User: I'd like to learn what makes a binder better against this target by following edits one at a time. The target is a tetratricopeptide repeat group 5 domain-containing protein from Halobacillus, and its sequence, possibly just one domain, is: MRQIQVWLDEGEVEKARLEALDQLQHEEKSAVLNYLCAFSHDAQGMEREAIPFYEKAIEQGIQGDRRTQAYIQLGSSLRCTGKYQEAREVLEKGAREFPGNPAIQVFHAMALYNLEQSPEAVKQLLAVLGSHADSPWIKKYRKAICFYAGHLDQTW
The starting design is a 68-residue minibinder: MAFSSGSSKAAVERVIRQVEKFLSRKVKTPEGKKLLKEFIEELKEGNYTNEEILILQIFFMKTYLPPQ

Predicted structure:
């Protein structure tokens, strides 16, 4: 587990992914291993493969910023693969657990737009702009937010 | 501030080099190479942590290198 984080900290994403898969054969119930496995798959463009590992990490009680990130990253992947209702459900769950997190609100609003609930989507985005524009969480996801603003209906 | 450890600026630069190396193998078009160059410059200037850099790599790939 520590070796996986060391490789991620060095940008050795493929090594991290392969080691996470190997360790999960023996510790399938580890929330942290499932999160690192998901993250490393996601970072290699293996978005669909990352989804079940993010789900397991959340179910197994991943903590802290990684829990927030798992909600956002899982929700984004579900949305980009066309699973809009599932994305909404995940992001609403994240929003209930982290009501002050504006990045969750932005990704939730995108899912609401895809589900043709644009008035609710606009309401949430205006609330984020009014209260959270300078949040470190907005900075962390800014590139994705700006890209998706122009590509809301695109799936992969 | 951007990175919580002042002594890890060299570590951040190492991660940025790994990101550039990885994405350069994936980017084939002149347009993509221009976008990659702009992305790498932002990483160098944005004071991101190593984790933030990898999150940004995730979304760069989803944005400009979608699965085919």
How does it sit on the target?

Advisor: Its modelled placement is too uncertain to say which residues touch, so I can't list contacts for it yet. The chain has three helices and a loop-like tail. Every structure and every binding effect discussed here is a prediction from computation, not a laboratory measurement, and whether any of these designs really binds is unknown. I'll call the best design so far "the parent" and compare each variant with it.

User: Let's begin with Tyr48Trp/Ile58Tyr. Tyr48 is in a loop and Ile58 is in helix 3. What happens?

Advisor: Neither old residue has a dependable contact, because the parent has no settled placement. The variant is a poorer predicted binder, so the parent stays. Trp48 and Tyr58 have no reliable contacts either. Both edits bring in large aromatic side chains, but the contacts can't explain the result.

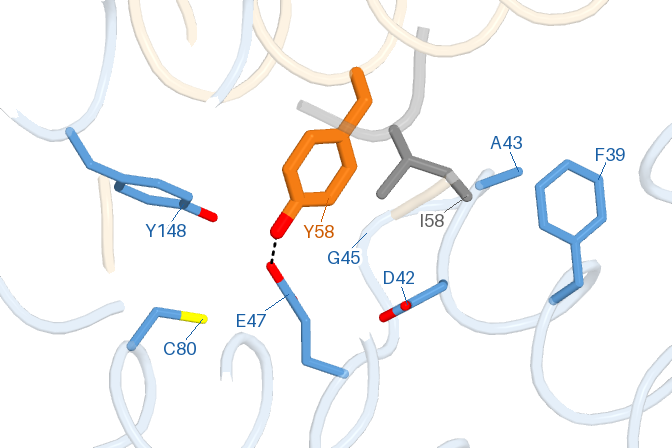
Ile58Tyr in close-up, with the old side chain in gray, the new one in orange and target residues including Phe39, Asp42, Ala43 and Glu47 in blue. Only one of the repeated predictions is pictured each time, with dashes for its possible hydrogen bonds; the discussion ignores those that don't recur across predictions.

User: What about Ile58Leu/Lys62Leu, both in helix 3? One swaps similar greasy side chains, and the other removes a positive charge.

Advisor: Again, there are no trustworthy contacts for the old Ile58 or Lys62. This variant is inferior by the score, and the parent is kept. The new leucines don't settle into a clear placement. Losing the charge at 62 may matter, but with two edits together and no reliable contacts, that is only a possibility.

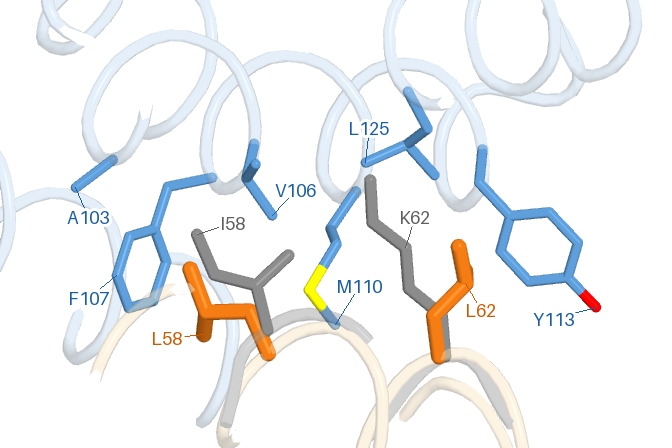
Ile58Leu and Lys62Leu, with the old binder laid onto the new pose, near target residues including Ala103, Phe107, Met110 and Tyr113.

User: Next is Gln57Thr/Pro67Tyr, one edit in helix 3 and one in the tail.

Advisor: Gln57 and Pro67 have no dependable contacts to lose. The pair is predicted to be tolerated, scoring about level with the parent, which remains in place. Thr57 and Tyr67 show no reliable contacts, so the model gives no reason to prefer either version.

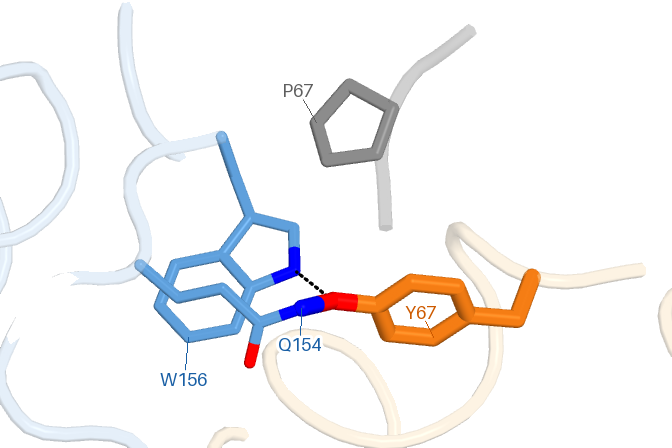
Pro67Tyr, with the old binder laid onto the new pose, beside target Gln154 and Trp156.

User: Now Glu42Asp/Gln57Leu. The first shortens an acidic side chain in helix 2, and the second puts a greasy one in helix 3.

Advisor: The old Glu42 and Gln57 also lack reliable contacts. The modelled interface improves greatly, and this variant becomes the parent. It now has a confident placement: Asp42 lies against target Lys143 and forms a salt bridge with it, while Leu57 rests on target Ala43. Opposite charges and nonpolar contact plausibly help. Glu42 was already negative, though, so charge alone isn't new, and the two edits can't be credited separately.

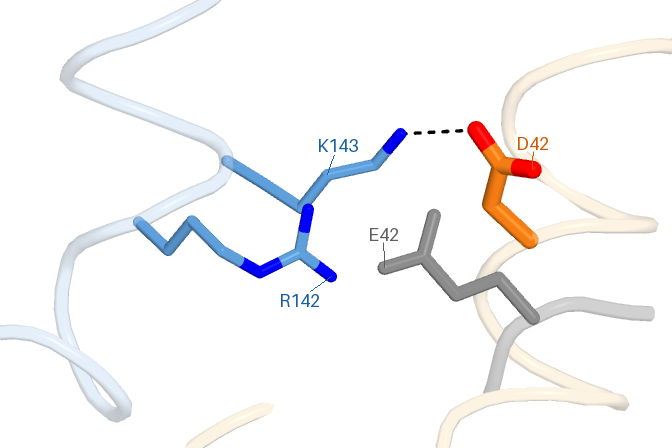
Glu42Asp in close-up, with target Arg142 and Lys143.

User: With contacts to work from, let's try the tail: Leu65Ile/Pro66Ile.

Advisor: In the parent, the backbone of Leu65 hydrogen-bonds to target Trp156, the last residue of the target, and Pro66 rests against the same tryptophan. The double edit is computed to be strongly unfavorable, so the parent stays. The variant loses its confident placement, and neither isoleucine has a dependable contact. Isoleucine is also greasy, so the loss probably isn't about polarity. Perhaps the tail's shape matters, but the pair doesn't show which edit does the harm.

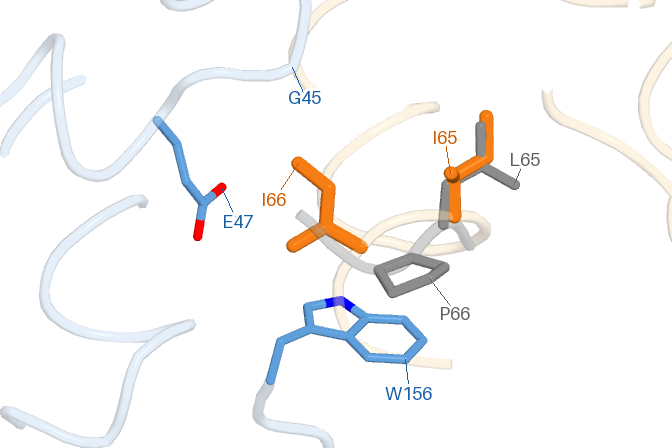
Leu65Ile and Pro66Ile, with the variant laid onto the earlier design's pose, near target Gly45, Glu47 and Trp156.

User: Back in helix 3, what does Glu51Val/Leu54Ser do?

Advisor: Glu51 forms a salt bridge with target Lys140, and Leu54 fills a greasy patch made by target Leu8, Val13 and Phe39. The variant is a far poorer predicted binder, and the parent is retained. Its placement is no longer confident, so no new contacts can be trusted. The edits remove a charge from one site and a greasy side chain from the other, a likely double cost that can't be divided between them.

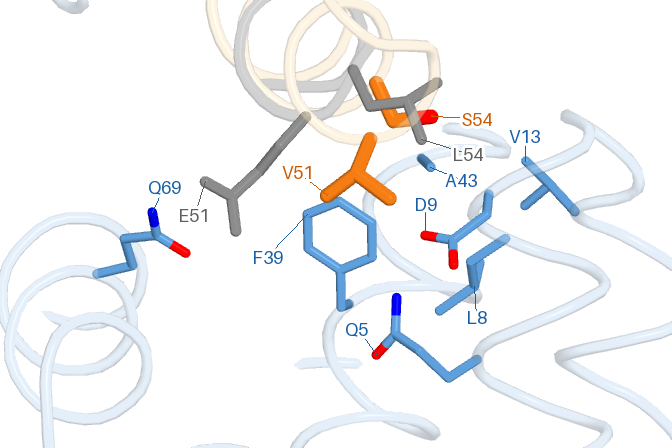
Leu54Ser and Glu51Val in close-up, with target residues including Leu8, Val13, Phe39 and Gln69.

User: Here are two small polar residues: Ala11Ser in helix 1 and Asn50Ser in helix 3.

Advisor: Ala11 has no lasting contact with the target. Asn50 touches target Asp9, and its side chain hydrogen-bonds to that residue's backbone. Together the edits are predicted to be advantageous, and the variant becomes the parent. Ser11 now hydrogen-bonds to target Glu10, while Ser50 keeps both of Asn50's interactions. Binder Arg14 also gains a salt bridge with Glu10. The extra polar contacts at Glu10 are a plausible reason, though the edits weren't separated.

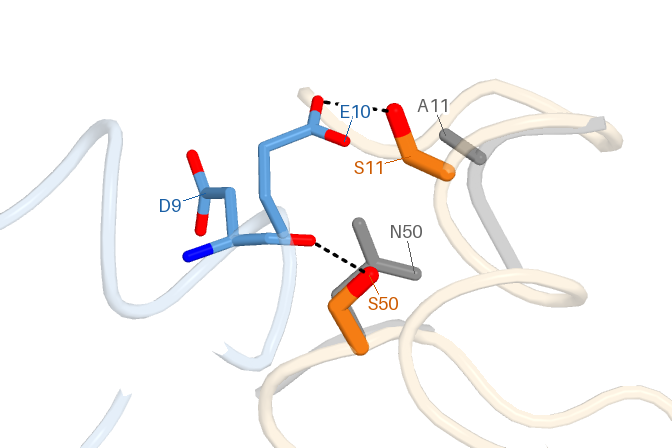
Asn50Ser and Ala11Ser in close-up, with target Asp9 and Glu10.

User: What if Met61 in helix 3 loses its side chain altogether, as Met61Gly?

Advisor: Met61 lies across target Ala43, Gln44 and Gly45. Removing it makes the variant far inferior by the score, so the parent stays. Gly61 has no lasting contact. Elsewhere, Gln18 loses its hydrogen bond to target Glu12, and the tail loses Leu65's backbone bond to Trp156 and Pro67's contact with target Glu47. New contacts from binder Asn47 and Tyr48 to target Lys139 don't make up for this. The likely cause is the missing side chain, since glycine can't cover that surface.

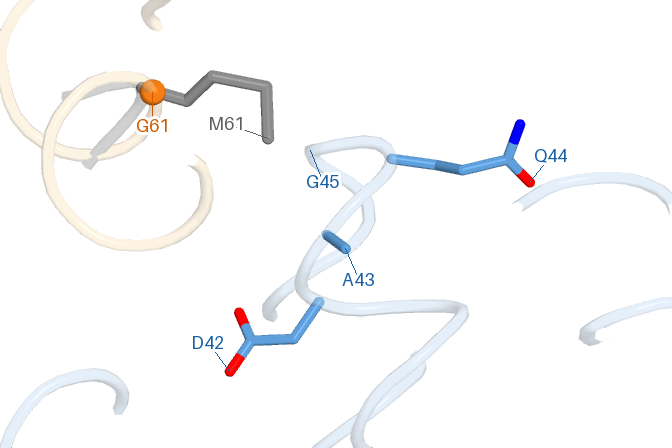
Met61Gly in close-up, with target Asp42, Ala43, Gln44 and Gly45.

User: Next is Phe3Asp/Ile58His. Phe3 is in the loop before helix 1, and Ile58 is in helix 3.

Advisor: Phe3 has no lasting target contact, while Ile58 sits against target Phe39, Asp42 and Ala43. The modelled interface deteriorates sharply, and the parent is kept. Asp3 still touches nothing, and His58 keeps only the contact with Asp42. The Glu51 salt bridge and the tail contacts of Leu65 and Pro67 also disappear. Histidine is more polar than isoleucine and may suit Phe39 and Ala43 less well, but the Phe3 edit could contribute too.

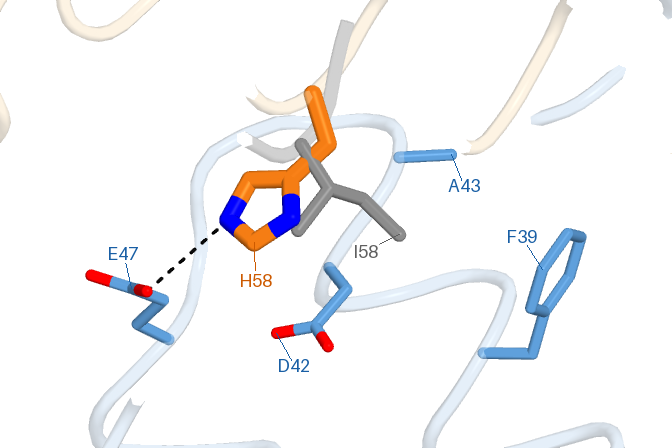
Ile58His in close-up, with target Phe39, Asp42, Ala43 and Glu47.

User: Let's revisit position 50 and add a tail edit: Ser50Ala/Gln68Tyr.

Advisor: Ser50 touches target Asp9 and hydrogen-bonds to its backbone. Gln68 pairs backbone to backbone with target Gly45 and lies on target Met46. This variant is a poorer predicted binder, and the parent remains. Ala50 still touches Asp9 but has lost the hydrogen bond, as alanine's side chain can't form one. Tyr68 has no lasting contact. Either loss could matter, and contacts from Glu52, Phe60 and Pro67 go as well.

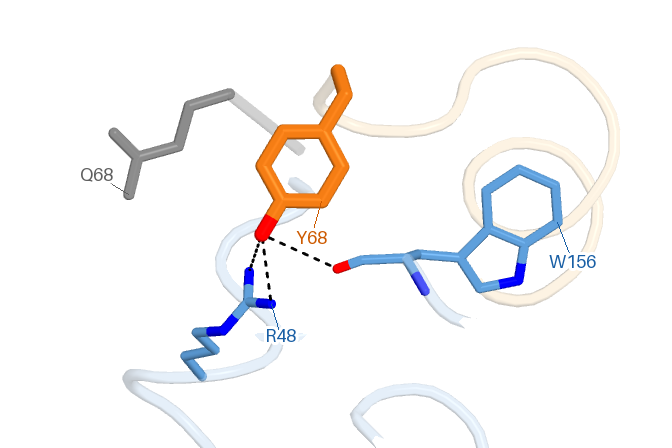
Gln68Tyr, with the old binder laid onto the new pose, near target Arg48 and Trp156.

User: Arg14Phe comes alone. It trades a positive charge in helix 1 for an aromatic ring.

Advisor: Arg14 forms a salt bridge with target Glu10. The edit is predicted to be severely damaging, so Arg14 stays in the parent. Phe14 still lies against Glu10 but has no charge to pair with the acid, which is the likeliest local reason. The tail also loses the contacts of Leu65, Pro67 and Gln68, a wider change that the edit alone doesn't obviously explain.

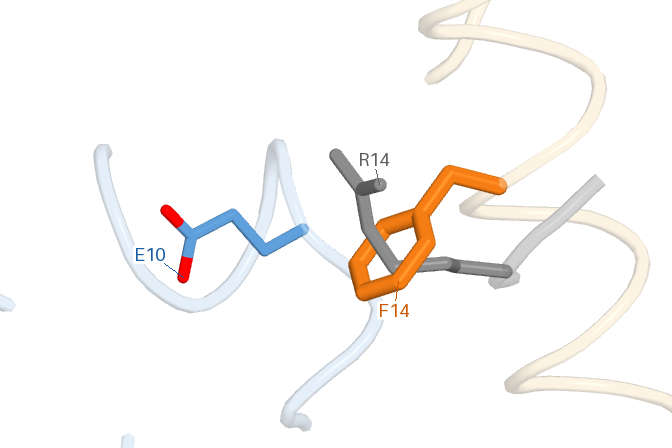
Arg14Phe in close-up, with target Glu10.

User: Position 61 again, this time with a polar side chain of similar length: Met61Gln.

Advisor: Met61 covers target Ala43, Gln44 and Gly45. Met61Gln is computed to be favorable, and the variant becomes the parent. The Gln61 side chain hydrogen-bonds to the backbone of Ala43 and Gly45. Phe59 also gains contact with target Phe147, although Lys62 loses a salt bridge with target Glu47. The likely benefit is that a polar side chain can bond to exposed backbone, which methionine's can't do as well.

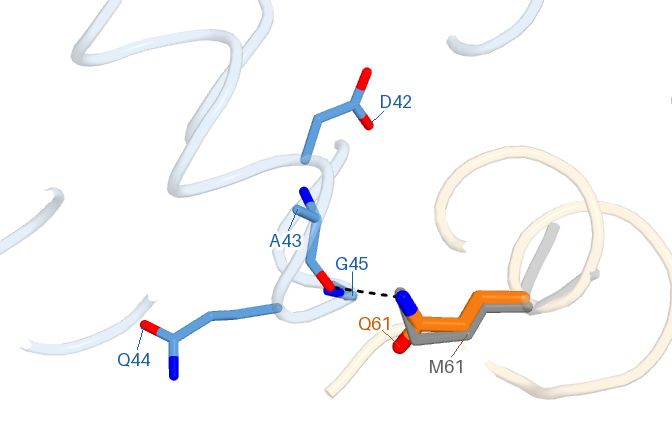
Met61Gln in close-up, with target Asp42, Ala43, Gln44 and Gly45.

User: Now Lys62Arg, which keeps the positive charge in helix 3.

Advisor: Lys62 forms a salt bridge with target Asp42, hydrogen-bonds to target Ser77 and touches Ser76 and Cys80, while its backbone bonds to Trp156. The swap is predicted to be neutral, so the parent keeps lysine. Arg62 holds on to Asp42 and adds contacts, including a salt bridge with Glu47 and hydrogen bonds to Ser76 and Gln73's backbone. Against that, Glu51 loses its salt bridge and Pro67 its contact with Glu47. Those losses may offset the gains.

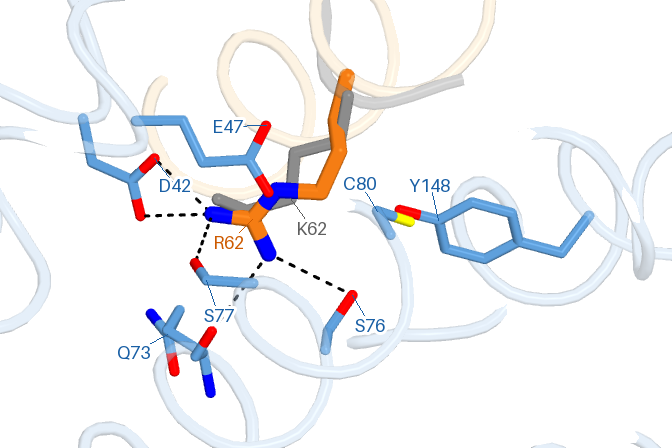
Lys62Arg in close-up, with target residues including Asp42, Glu47, Ser76, Ser77 and Cys80.

User: What about another charge-keeping swap with a second edit, Arg14Lys/Leu35Glu?

Advisor: Arg14 touches target Glu10 and forms a salt bridge with it, while Leu35 in helix 2 has no lasting contact. The pair leaves the predicted ranking essentially unchanged, and the parent stays. Lys14 keeps the Glu10 salt bridge and adds one with target Glu12, while Glu35 touches nothing. A retained positive charge plausibly explains why this swap is tolerated when Phe14 was not.

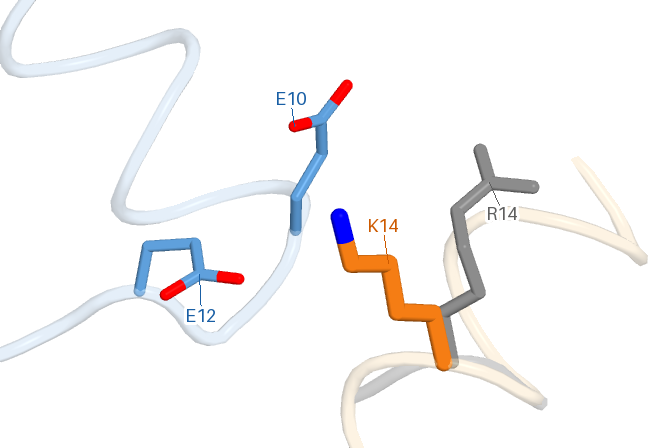
Arg14Lys in close-up, with target Glu10 and Glu12.

User: Next is Glu51Tyr/Leu57Ile, both in helix 3.

Advisor: Glu51 pairs with target Lys140, and Leu57 rests on target Ala43. The variant is far inferior by the score, and the parent is unchanged. Tyr51 reaches new partners, hydrogen-bonding to target Tyr35 and Gln69 and lying on Phe39 and Gln69, while Ile57 has only a faint contact with Ala43. The Glu51 salt bridge is gone, but it was also lost with Arg62, at no overall cost. The contacts therefore don't fully explain so large a drop.

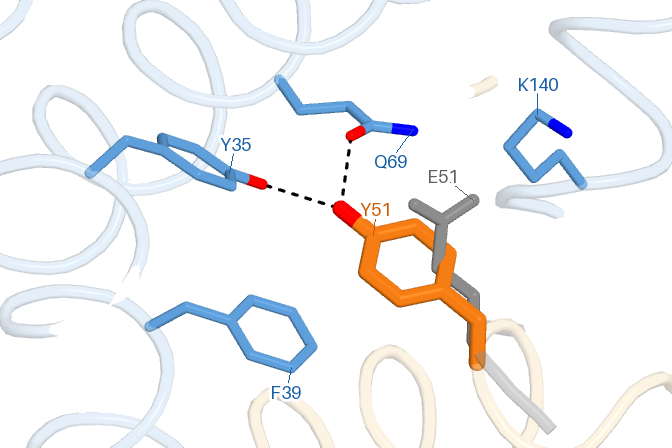
Glu51Tyr in close-up, with target Tyr35, Phe39, Gln69 and Lys140.

User: Let's trim the same stretch: Leu57Val/Ile58Gly.

Advisor: Leu57 rests on Ala43, and Ile58 touches Phe39, Asp42 and Ala43. The double edit is predicted to be tolerated, finishing about even with the parent, which is kept. Val57 and Gly58 make only slight contacts. Glu51 gives up its salt bridge but now touches Phe39, Ile55 reaches Gln73, and Gln61 lies on Gly45. These shifts may compensate. The result also suggests that lost contact at 58 isn't enough to explain the His58 variant's large drop.

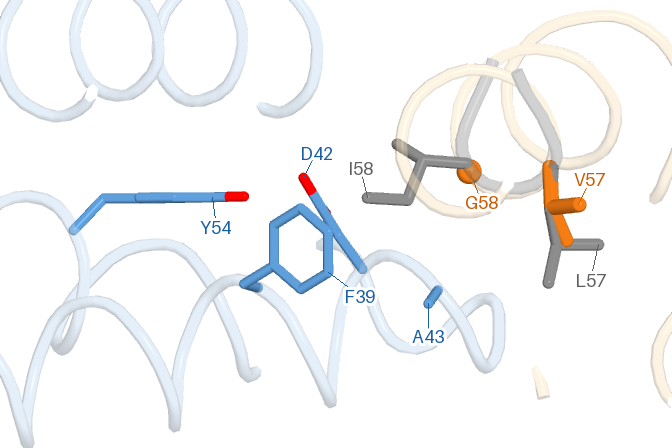
Ile58Gly and Leu57Val in close-up, with target Phe39, Asp42, Ala43 and Tyr54.

User: Finally, Gln18Tyr/Lys62Ser, in helices 1 and 3.

Advisor: Gln18 touches target Gly11 and hydrogen-bonds to Glu12. Lys62 has the Asp42 salt bridge and the neighboring contacts described earlier. This variant is a much poorer predicted binder, so the parent stands. Tyr18 moves to Val13 and the backbone of Ala43. Ser62 bonds to target Tyr148 and keeps its backbone bond to Trp156, but it can't replace the salt bridge. That loss is a plausible cause, since Arg62 kept the charge and was tolerated, but Tyr18 may share the blame.

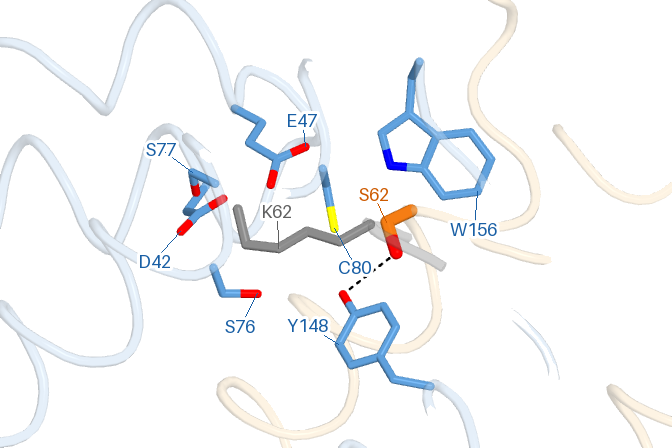
Lys62Ser in close-up, with target residues including Asp42, Ser76, Ser77, Tyr148 and Trp156.

User: So where does that leave the best design?

Advisor: The best is the parent carrying Glu42Asp, Gln57Leu, Ala11Ser, Asn50Ser and Met61Gln. It is a far better predicted binder than the start, with a confident modelled interface. Its sequence is: MAFSSGSSKASVERVIRQVEKFLSRKVKTPEGKKLLKEFIEDLKEGNYTSEEILILLIFFQKTYLPPQ

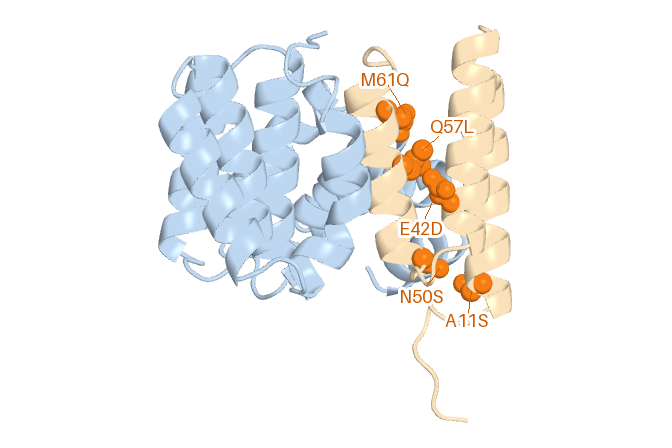
The whole final complex, with the target in pale blue, the binder in pale orange and the side chains that differ from the start as orange spheres.

User: What does this target want from a binder?

Advisor: The predictions favor a helix 3 with a greasy face and well-placed polar groups. Leu54 covers Leu8, Val13 and Phe39, while Phe59, Phe60, Thr63 and Tyr64 gather around Phe147. Those last four weren't edited, so their importance is inferred from contacts alone.

Position 14 favors a positive side chain facing Glu10: arginine or lysine, not phenylalanine. Position 62 likewise favors lysine or arginine near Asp42. Leucine and serine there came in poorer variants, each alongside another edit. At 61, glutamine is favored over methionine, and glycine is best avoided.

Serine at 11 and 50 and the Asp42/Leu57 pair are supported as combinations, not as separate edits. Positions 57 and 58 can apparently be trimmed together, but His58 came with a large loss. The Glu51 salt bridge looks dispensable in some variants, yet Val51 and Tyr51 both appeared in much poorer ones. In the tail, it seems safest to keep Leu65 and Pro66 by Trp156, and Gln68 by Gly45 and Met46.